Reading an Antibody Interface on the HicA Toxin, Mutation by Mutation

A lysine stands out at the centre of this site: its long side chain offers both a positive charge and a greasy stem, and the antibody approaches it with both of its chains. The target is HicA, the toxin of a toxin-antitoxin pair from Methanocella, shown here as a sequence that may be only one domain of the protein. The binder is an antibody Fv, a heavy-chain and a light-chain variable domain.

Target sequence: MTKQAPIEPQKLVKLLEKLGYVNKTTDGLHAIFQREGNVKSIMIQQTRDLTPALLKQVLIKVSDQTGVSINTLNDMLKEM

Starting design: VH: EVQLVESGGGLVQPGGSLRLSCAASEFTSRWLLSSWVRQAPGKGLEWVSVIVIGGSTKYADSVKGRFTISRDNSKNTLYLQMNSLRAEDTGVYYCARLSFSNRYYWGQGTLVTVSS VL: DIQMTQSPSSLSASVGDRVTITCQASQDISDELNWYQQKPGKAPKLLIFDATKLETGVPSRFSASGSGTDFTFTISSLQPEDIATYYCHQDRGLRMTFGQGTRLEIK

Backbone model:
Amino acid sequence: MTKQAPIEPQKLVKLLEKLGYVNKTTDGLHAIFQREGNVKSIMIQQTRDLTPALLKQVLIKVSDQTGVSINTLNDMLKEM
Amino acid sequence: EVQLVESGGGLVQPGGSLRLSCAASEFTSRWLLSSWVRQAPGKGLEWVSVIVIGGSTKYADSVKGRFTISRDNSKNTLYLQMNSLRAEDTGVYYCARLSFSNRYYWGQGTLVTVSS
Amino acid sequence: DIQMTQSPSSLSASVGDRVTITCQASQDISDELNWYQQKPGKAPKLLIFDATKLETGVPSRFSASGSGTDFTFTISSLQPEDIATYYCHQDRGLRMTFGQGTRLEIK
Repeated sequence: MTKQAPIEPQKLVKLLEKLGYVNKTTDGLHAIFQREGNVKSIMIQQTRDLTPALLKQVLIKVSDQTGVSINTLNDMLKEM
Repeated sequence: EVQLVESGGGLVQPGGSLRLSCAASEFTSRWLLSSWVRQAPGKGLEWVSVIVIGGSTKYADSVKGRFTISRDNSKNTLYLQMNSLRAEDTGVYYCARLSFSNRYYWGQGTLVTVSS
Repeated sequence: DIQMTQSPSSLSASVGDRVTITCQASQDISDELNWYQQKPGKAPKLLIFDATKLETGVPSRFSASGSGTDFTFTISSLQPEDIATYYCHQDRGLRMTFGQGTRLEIK
């Protein structure tokens, strides 16, 4: 899809931090993010850009955990 | 251009309460986060509290348990409820809100004086 | 919390001088740093965001550089209206912090 390029992991990390997630653990391949007082997490593979399909899967989880709509999350990524 | 206007400051005795408001000139503006920053007379800028777009909040240790940040997105308004006020809370309180383009907008400030 | 060490605390310079102010973060903040100008009795005015980007309407004599932990703010040719206090501000995490400020005066 010409409108959705792979996304650098660092851009998604910025988004998560602005939503209040904190990096809990990193093993060189994956980073685990959680919001304070929440047990649910987001896992990001750090070594590759995220495909549009993987990004969508992550954004669905973020939307479910935060209540921020997927459209708003995409707007945040687009403007960042 | 979006403008932010703080209100609710004033003179209050120690132990008292105040509620600050910060209204945005445009109801449709969206913010990644919204914060309160204060400045004691002749001193530097000190972060007080933040609320992010998803609703999570954080507080400076000096105000935690006494201050509560909140918002009403339908009015595009940010609030700070300040309880158990102390003399060291005296200062100008600024609303600072971060746009989606990573630019902070600041209000003019509202003065809070906590004095016997 | 991320500590911001700003240098110098005060500075006196002549019109036309090049002025440099630095901030050092206690940990990597990538490009999440802003620079503000504050004049007495006024709100802080955003000059630089994302470490290096000039805000709309800010004169080109203002510039900034850096990423990670070391950041520099420069006025290439000081003007009389640049008398103010300057602050750096990190917002990498939600617990944002400010440098202590640099009071700039004209000789």

Residues are numbered sequentially along each chain. The central lysine is Lys18 of the toxin. In the modelled starting complex, heavy-chain Leu98 packs against it, while light-chain Glu32 and Asp91 pair with its charge. Around it, heavy-chain Arg30 pairs with the toxin's Asp75, heavy-chain Phe100 covers Thr72, Asp75, Met76 and Glu79, and light-chain Asp31 and Arg92 pair with Lys14 and Glu17. Both the structures and the binding outcomes described here are calculated, not measured in a laboratory, and whether any of these designs really binds is unknown. Each variant is compared with the reference, meaning the best design so far, which at first is the starting design.

1. The predicted affinity of the light-chain p.Asp31Tyr variant, set against the reference, comes out far behind. Asp31 sits in CDR-L1, where its negative charge forms a salt bridge with the toxin's Lys14. The model does not place Tyr31 reliably, so its new contacts cannot be read. A likely reason is that tyrosine brings no negative charge to pair with the lysine. The reference stays as it is.

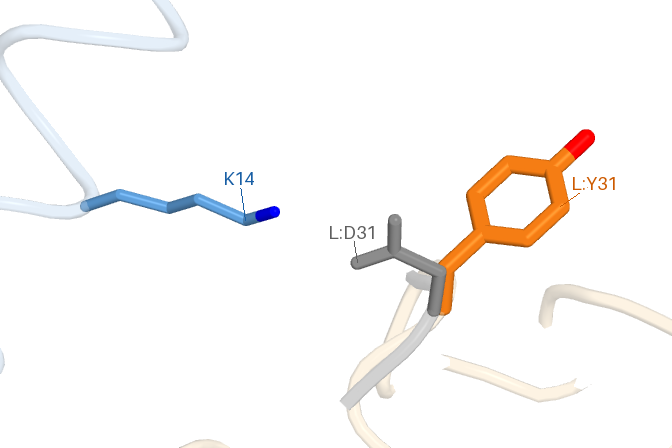
Light-chain p.Asp31Tyr laid onto the earlier design's pose, with the old side chain in gray, the new one in orange and the toxin's Lys14 in blue. Dashes in these pictures mark polar contacts in a single prediction; the text counts only contacts that most of the models share.

2. When light-chain p.Asp31Glu is introduced into the reference, binding to the target is predicted to weaken, plainly but not drastically. The position is the same, and so is the partner, Lys14 of the toxin. Glutamate keeps the negative charge but is one carbon longer, and the model again gives no dependable placement. Charge alone therefore does not seem to be enough; the extra length may suit this spot less well. Asp31 is retained.

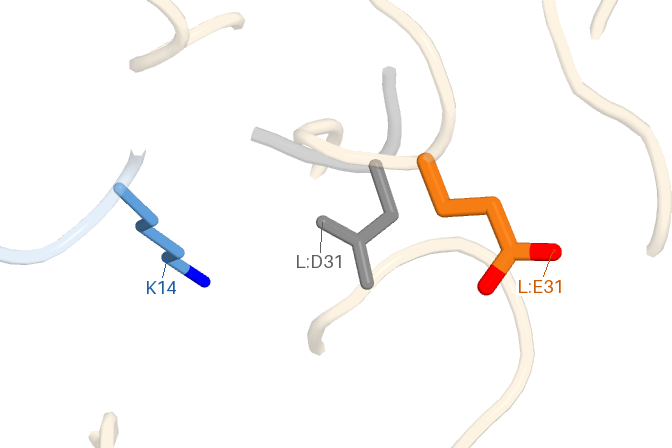
Light-chain p.Asp31Glu beside the toxin's Lys14.

3. In comparison to the reference, the binder carrying three heavy-chain mutations, p.Val52Lys, p.Lys58Leu and p.Phe100Val, shows a large predicted loss of affinity for the target. In the reference, Val52 packs on the toxin's Leu19, Lys58 pairs with Glu36, and Phe100 spreads over Thr72, Asp75, Met76 and Glu79. None of the replacements settles into a trustworthy position. The set puts a charge beside a greasy leucine, removes one facing a glutamate and trims an aromatic ring, any of which could hurt, but the trial cannot divide the blame. None of the three is kept.

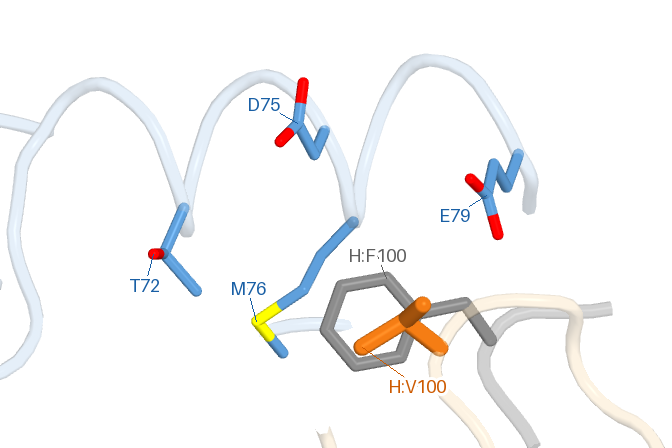
Heavy-chain p.Phe100Val laid onto the earlier design's pose, with the toxin's Thr72, Asp75, Met76 and Glu79.

4. The predicted affinity of the heavy-chain p.Phe100Pro variant, set against the reference, comes out far behind. This time position 100, in CDR-H3, changes alone. Phenylalanine lies across Thr72, Asp75, Met76 and Glu79 of the toxin; the pose for proline is too uncertain to interpret. Proline is smaller and not aromatic, so it probably cannot cover the same surface. Phe100 remains in the reference.

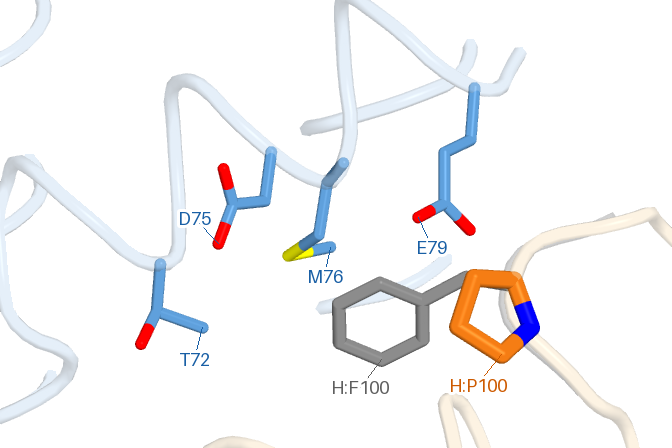
Heavy-chain p.Phe100Pro laid onto the earlier design's pose, with the toxin's Thr72, Asp75, Met76 and Glu79.

5. When heavy-chain p.Ile53Met is introduced into the reference, binding to the target is predicted to be much weaker. Ile53, in CDR-H2, packs on the toxin's Met76. Both side chains are hydrophobic, so lost greasiness is not an obvious explanation, and the model offers no firm contacts for Met53. Perhaps the longer, more flexible methionine fills the space less well than the compact, branched isoleucine. Ile53 stays.

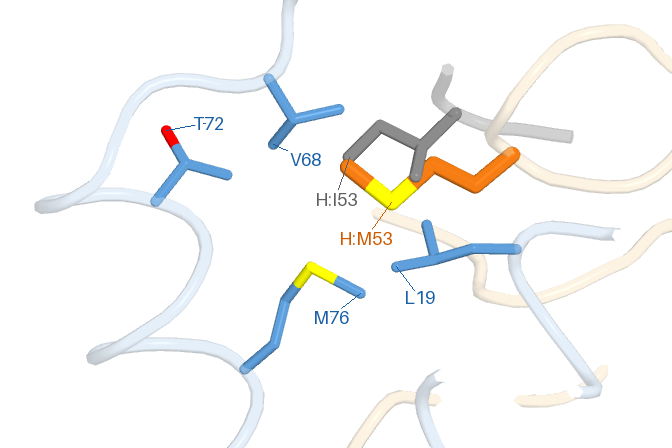
Heavy-chain p.Ile53Met near the toxin's Leu19, Val68, Thr72 and Met76.

6. In comparison to the reference, the binder carrying heavy-chain p.Leu32His shows a large predicted loss of affinity for the target. Leu32 belongs to CDR-H1 and, like Ile53, packs on Met76 of the toxin. Where His32 ends up is unclear. The probable cause is polarity: histidine is a poorer partner than leucine for a hydrophobic methionine. The reference keeps Leu32.

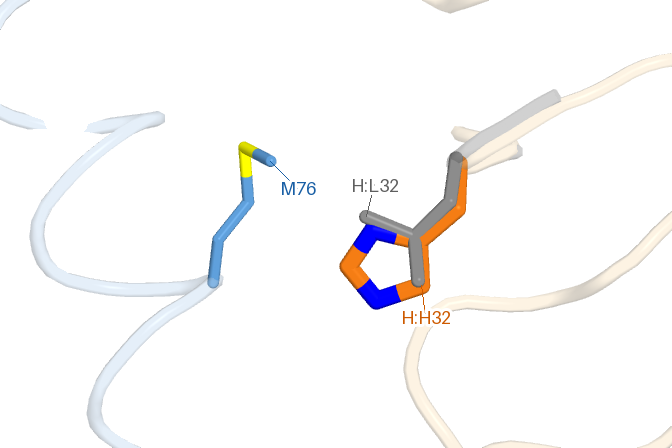
Heavy-chain p.Leu32His laid onto the earlier design's pose, with the toxin's Met76.

7. The predicted affinity of the variant combining heavy-chain p.Arg30Trp and p.Leu32Phe with light-chain p.Arg92Lys, set against the reference, comes out far behind. Arg30 packs on and pairs with the toxin's Asp75, Leu32 packs on Met76, and light-chain Arg92 packs on and pairs with Glu17. No new contact can be read with confidence. Tryptophan does remove the positive charge facing Asp75, which may matter, whereas the other two changes preserve hydrophobicity or charge; still, the three effects cannot be separated. All three original residues are kept.

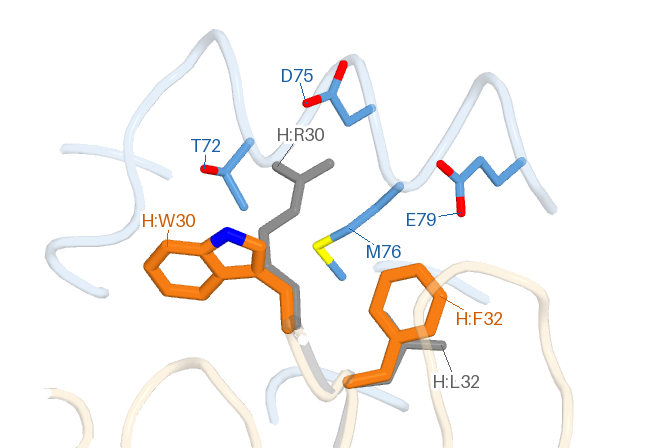
Heavy-chain p.Arg30Trp and p.Leu32Phe laid onto the earlier design's pose, with the toxin's Thr72, Asp75, Met76 and Glu79.

8. When heavy-chain p.Phe100Leu is introduced into the reference, binding to the target is predicted to be much weaker. This mutation asks whether a sizeable hydrophobic side chain can stand in for the ring over Thr72, Asp75, Met76 and Glu79 of the toxin. Leu100 has no well-defined pose, but the outcome suggests that greasiness by itself does not replace the broad, flat aromatic surface. Phe100 is retained.

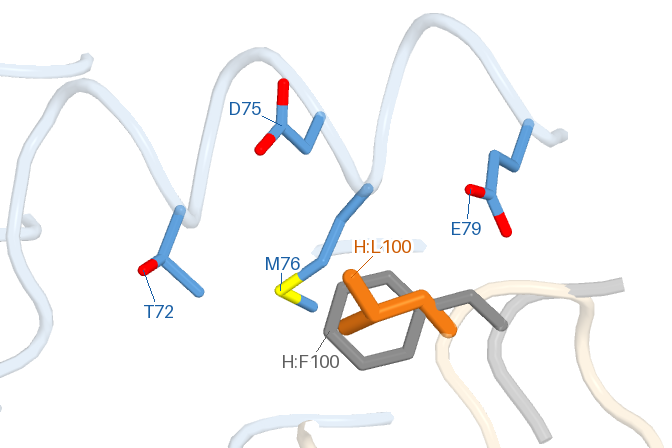
Heavy-chain p.Phe100Leu near the toxin's Thr72, Asp75, Met76 and Glu79.

9. In comparison to the reference, the binder carrying heavy-chain p.Arg30His shows a large predicted loss of affinity for the target. Here position 30 is tested alone. Arginine packs on the toxin's Asp75 and forms a salt bridge with it, while His30 cannot be located with any assurance. Histidine is shorter and mostly uncharged at neutral pH, so it is likely a weaker partner for the aspartate. Arg30 stays in the reference.

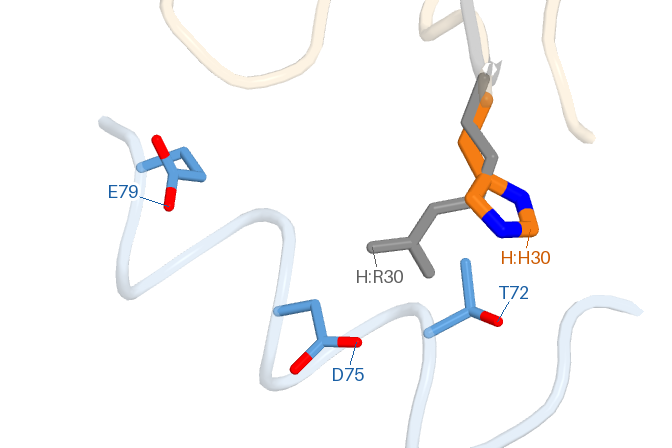
Heavy-chain p.Arg30His near the toxin's Thr72, Asp75 and Glu79.

10. The predicted affinity of the variant carrying heavy-chain p.Lys58Tyr and p.Phe100Arg together with light-chain p.Glu32Asp, set against the reference, comes out far behind. Lys58 pairs with the toxin's Glu36, Phe100 covers the Thr72 to Glu79 patch, and light-chain Glu32 pairs with Lys18. The replacements have no reliable pose. Exchanging the aromatic ring for a charged chain beside Met76 may contribute, as may losing the charge opposite Glu36, but the trial isolates neither. The reference is unchanged.

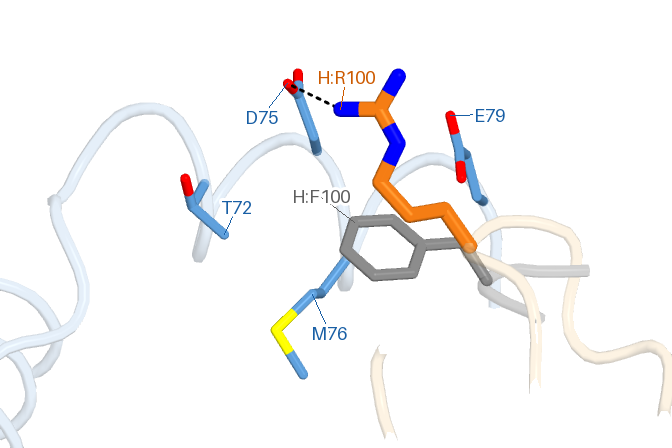
Heavy-chain p.Phe100Arg near the toxin's Thr72, Asp75, Met76 and Glu79.

11. When heavy-chain p.Leu32Ile is introduced into the reference, binding to the target is predicted to improve greatly. Leucine and isoleucine have the same atoms in a different branching pattern. Leu32 packs on the toxin's Met76 alone; Ile32 packs on Met76 and also on Lys18. The relocated branch may simply fit better between these two residues. This variant becomes the new reference, so later mutations are made on a binder with Ile32.

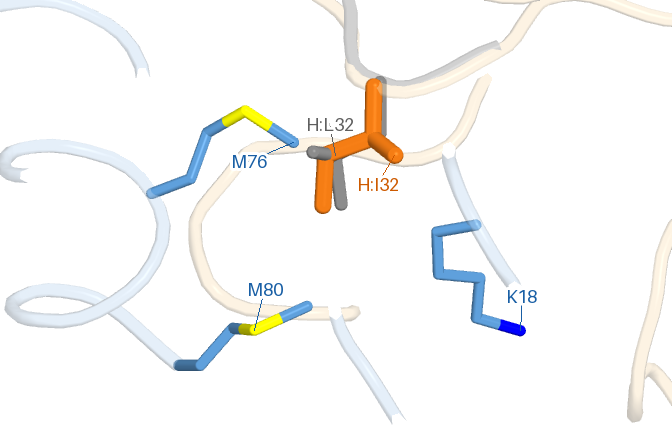
Heavy-chain p.Leu32Ile near the toxin's Lys18, Met76 and Met80.

12. In comparison to the reference, the binder carrying heavy-chain p.Ser101Pro shows a large predicted loss of affinity for the target. Ser101, in CDR-H3, only grazes the toxin's Glu79, and Pro101 packs on it more fully. Elsewhere, however, Arg30 no longer packs on Asp75 or pairs with Glu79, and Ile32 loses its contact with Lys18. Proline's rigid ring may shift the loop enough to disturb these neighbours. Ser101 is kept.

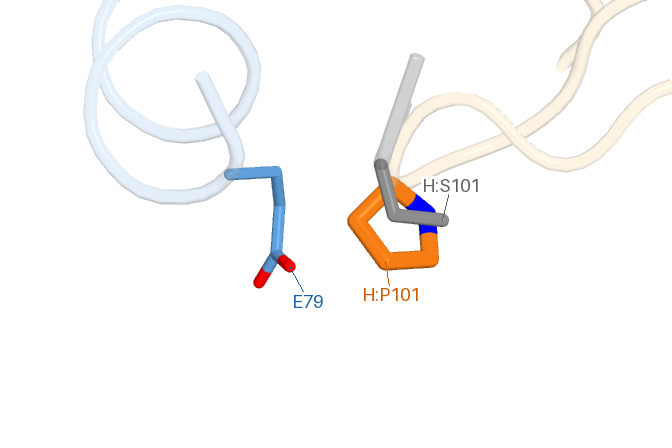
Heavy-chain p.Ser101Pro near the toxin's Glu79.

13. The predicted affinity of the heavy-chain p.Leu98Glu variant, set against the reference, comes out far behind. Leu98, in CDR-H3, packs on the toxin's Lys18, and Glu98 forms a salt bridge with that same lysine. Meanwhile light-chain Glu32 gives up its own salt bridge to Lys18, though it also moves away from the like-charged Glu17, and heavy-chain Arg30 loses its pairing with Glu79. The new acid probably competes for a lysine that already has acidic partners. Leu98 remains.

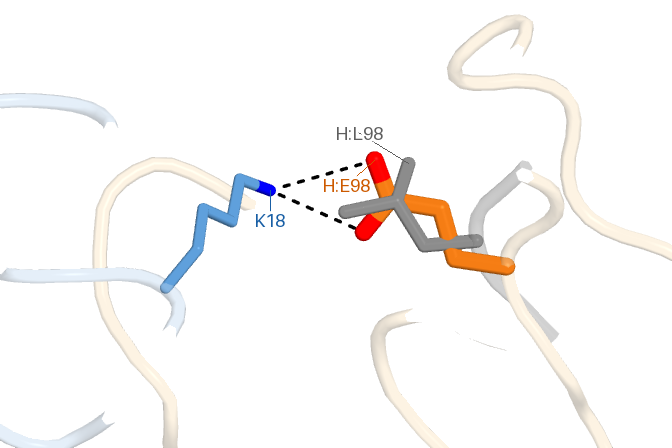
Heavy-chain p.Leu98Glu near the toxin's Lys18.

14. When heavy-chain p.Ser56Leu is introduced into the reference, binding to the target is predicted to improve, by a plain margin. Ser56, in CDR-H2, lightly touches the toxin's Leu19 and Arg35; Leu56 touches both just as lightly and adds Gly20. A larger hydrophobic side chain may shield this edge better, although so small a change in contacts does not fully account for the gain. Leu56 joins Ile32 in the new reference.

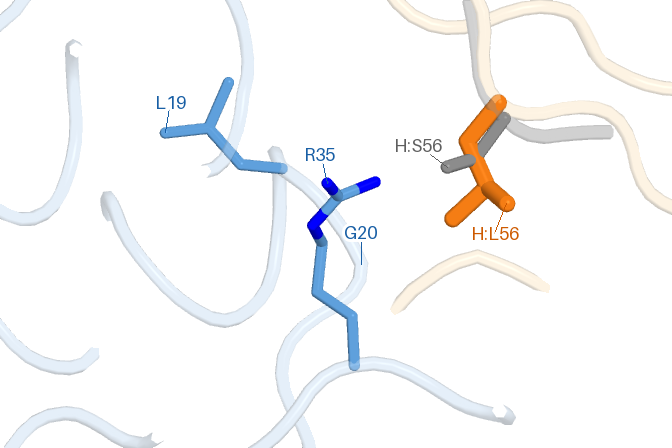
Heavy-chain p.Ser56Leu near the toxin's Leu19, Gly20 and Arg35.

15. In comparison to the reference, the binder carrying heavy-chain p.Val52Phe shows a plain predicted loss of affinity for the target. Val52 packs on the toxin's Leu19, whereas Phe52 reaches Lys18, Leu19 and Gly20. Leu56 also gains packing on Gly20, and light-chain Leu94 on Val22. Against this, light-chain Asp91 loses the hydrogen bond from its backbone to Lys18, and light-chain Glu32 no longer packs on Lys14. The bulky ring may cost the light chain its better arrangement. Val52 is retained.

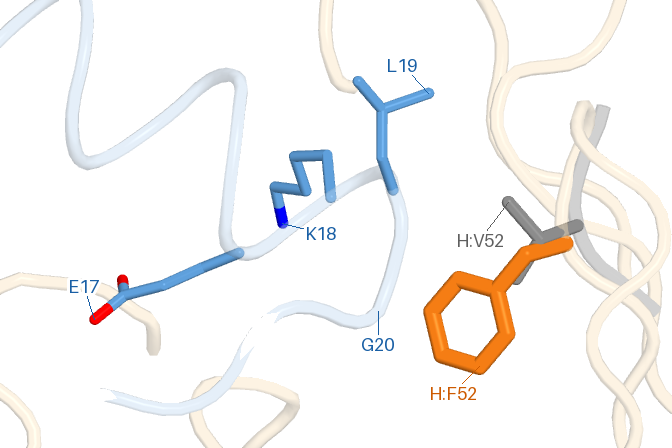
Heavy-chain p.Val52Phe near the toxin's Glu17, Lys18, Leu19 and Gly20.

16. The predicted affinity of the variant combining heavy-chain p.Val52Ala and p.Tyr104Trp with light-chain p.Glu32Asn, set against the reference, comes out plainly ahead. Ala52 gives up the packing on the toxin's Leu19 and just brushes Lys18. Residue 104 has no steady contact with the toxin, either as tyrosine or as tryptophan. Asn32 exchanges salt bridges with Lys14 and Lys18 for a hydrogen bond to Lys14, and heavy-chain Leu33 now packs on Lys18. The smaller alanine may leave room for that last contact, but no single mutation can be credited. All three are carried forward.

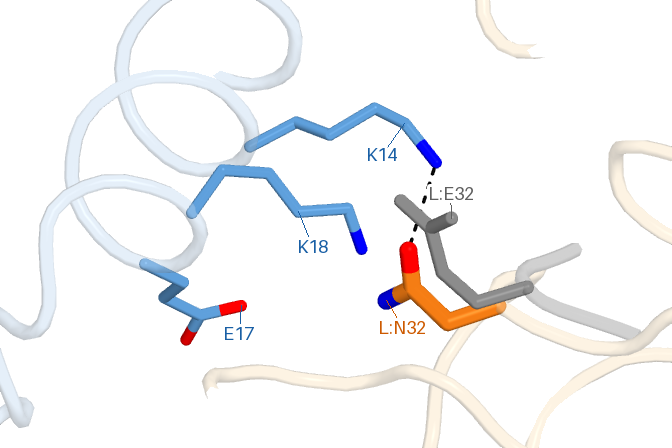
Light-chain p.Glu32Asn near the toxin's Lys14, Glu17 and Lys18.

This last variant is the best design overall, predicted to bind far more strongly than the starting one. It differs by heavy-chain Ile32, Ala52, Leu56 and Trp104 and light-chain Asn32.

Final design: VH: EVQLVESGGGLVQPGGSLRLSCAASEFTSRWILSSWVRQAPGKGLEWVSVIAIGGLTKYADSVKGRFTISRDNSKNTLYLQMNSLRAEDTGVYYCARLSFSNRWYWGQGTLVTVSS VL: DIQMTQSPSSLSASVGDRVTITCQASQDISDNLNWYQQKPGKAPKLLIFDATKLETGVPSRFSASGSGTDFTFTISSLQPEDIATYYCHQDRGLRMTFGQGTRLEIK

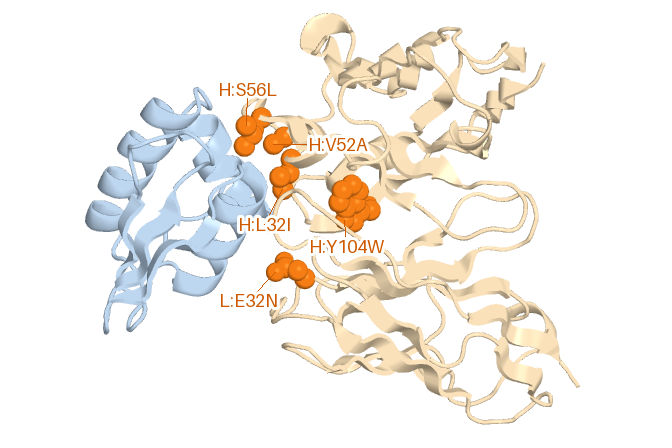
The whole final complex, with the toxin in pale blue, the binder in pale orange and the side chains that differ from the start as orange spheres.

What does this target want from a binder? The predictions favor a greasy centre flanked by well-matched charges. At heavy-chain position 100 they favor phenylalanine over the Thr72 to Glu79 patch: proline and leucine each fall far behind alone, and valine and arginine do so within sets. Heavy-chain position 32 favors isoleucine, against Met76 and Lys18, over leucine and especially over histidine. Position 53 favors isoleucine over methionine, and position 98 favors leucine over glutamate, even though glutamate can pair with Lys18.

Among the charges, heavy-chain Arg30 is favored over histidine opposite Asp75 and Glu79, and light-chain Asp31 over both tyrosine and the longer glutamate opposite Lys14. Heavy-chain Lys58 facing Glu36 and light-chain Arg92 facing Glu17 look worth keeping, but they change only within losing sets, so their individual importance is uncertain. Light-chain Asp91, which meets Lys18, and Asp50, which pairs with Lys14 in the final model, are never varied.

At the edge, leucine is favored over serine at heavy-chain position 56. At position 52 phenylalanine appears too bulky, while alanine is acceptable at least alongside Trp104 and light-chain Asn32; which of those three helps remains open. The predictions advise against proline at heavy-chain position 101, and against judging a mutation by its own new contacts alone: Pro101, Glu98 and Phe52 all gain contacts with the toxin, yet each comes with losses elsewhere and a weaker predicted affinity.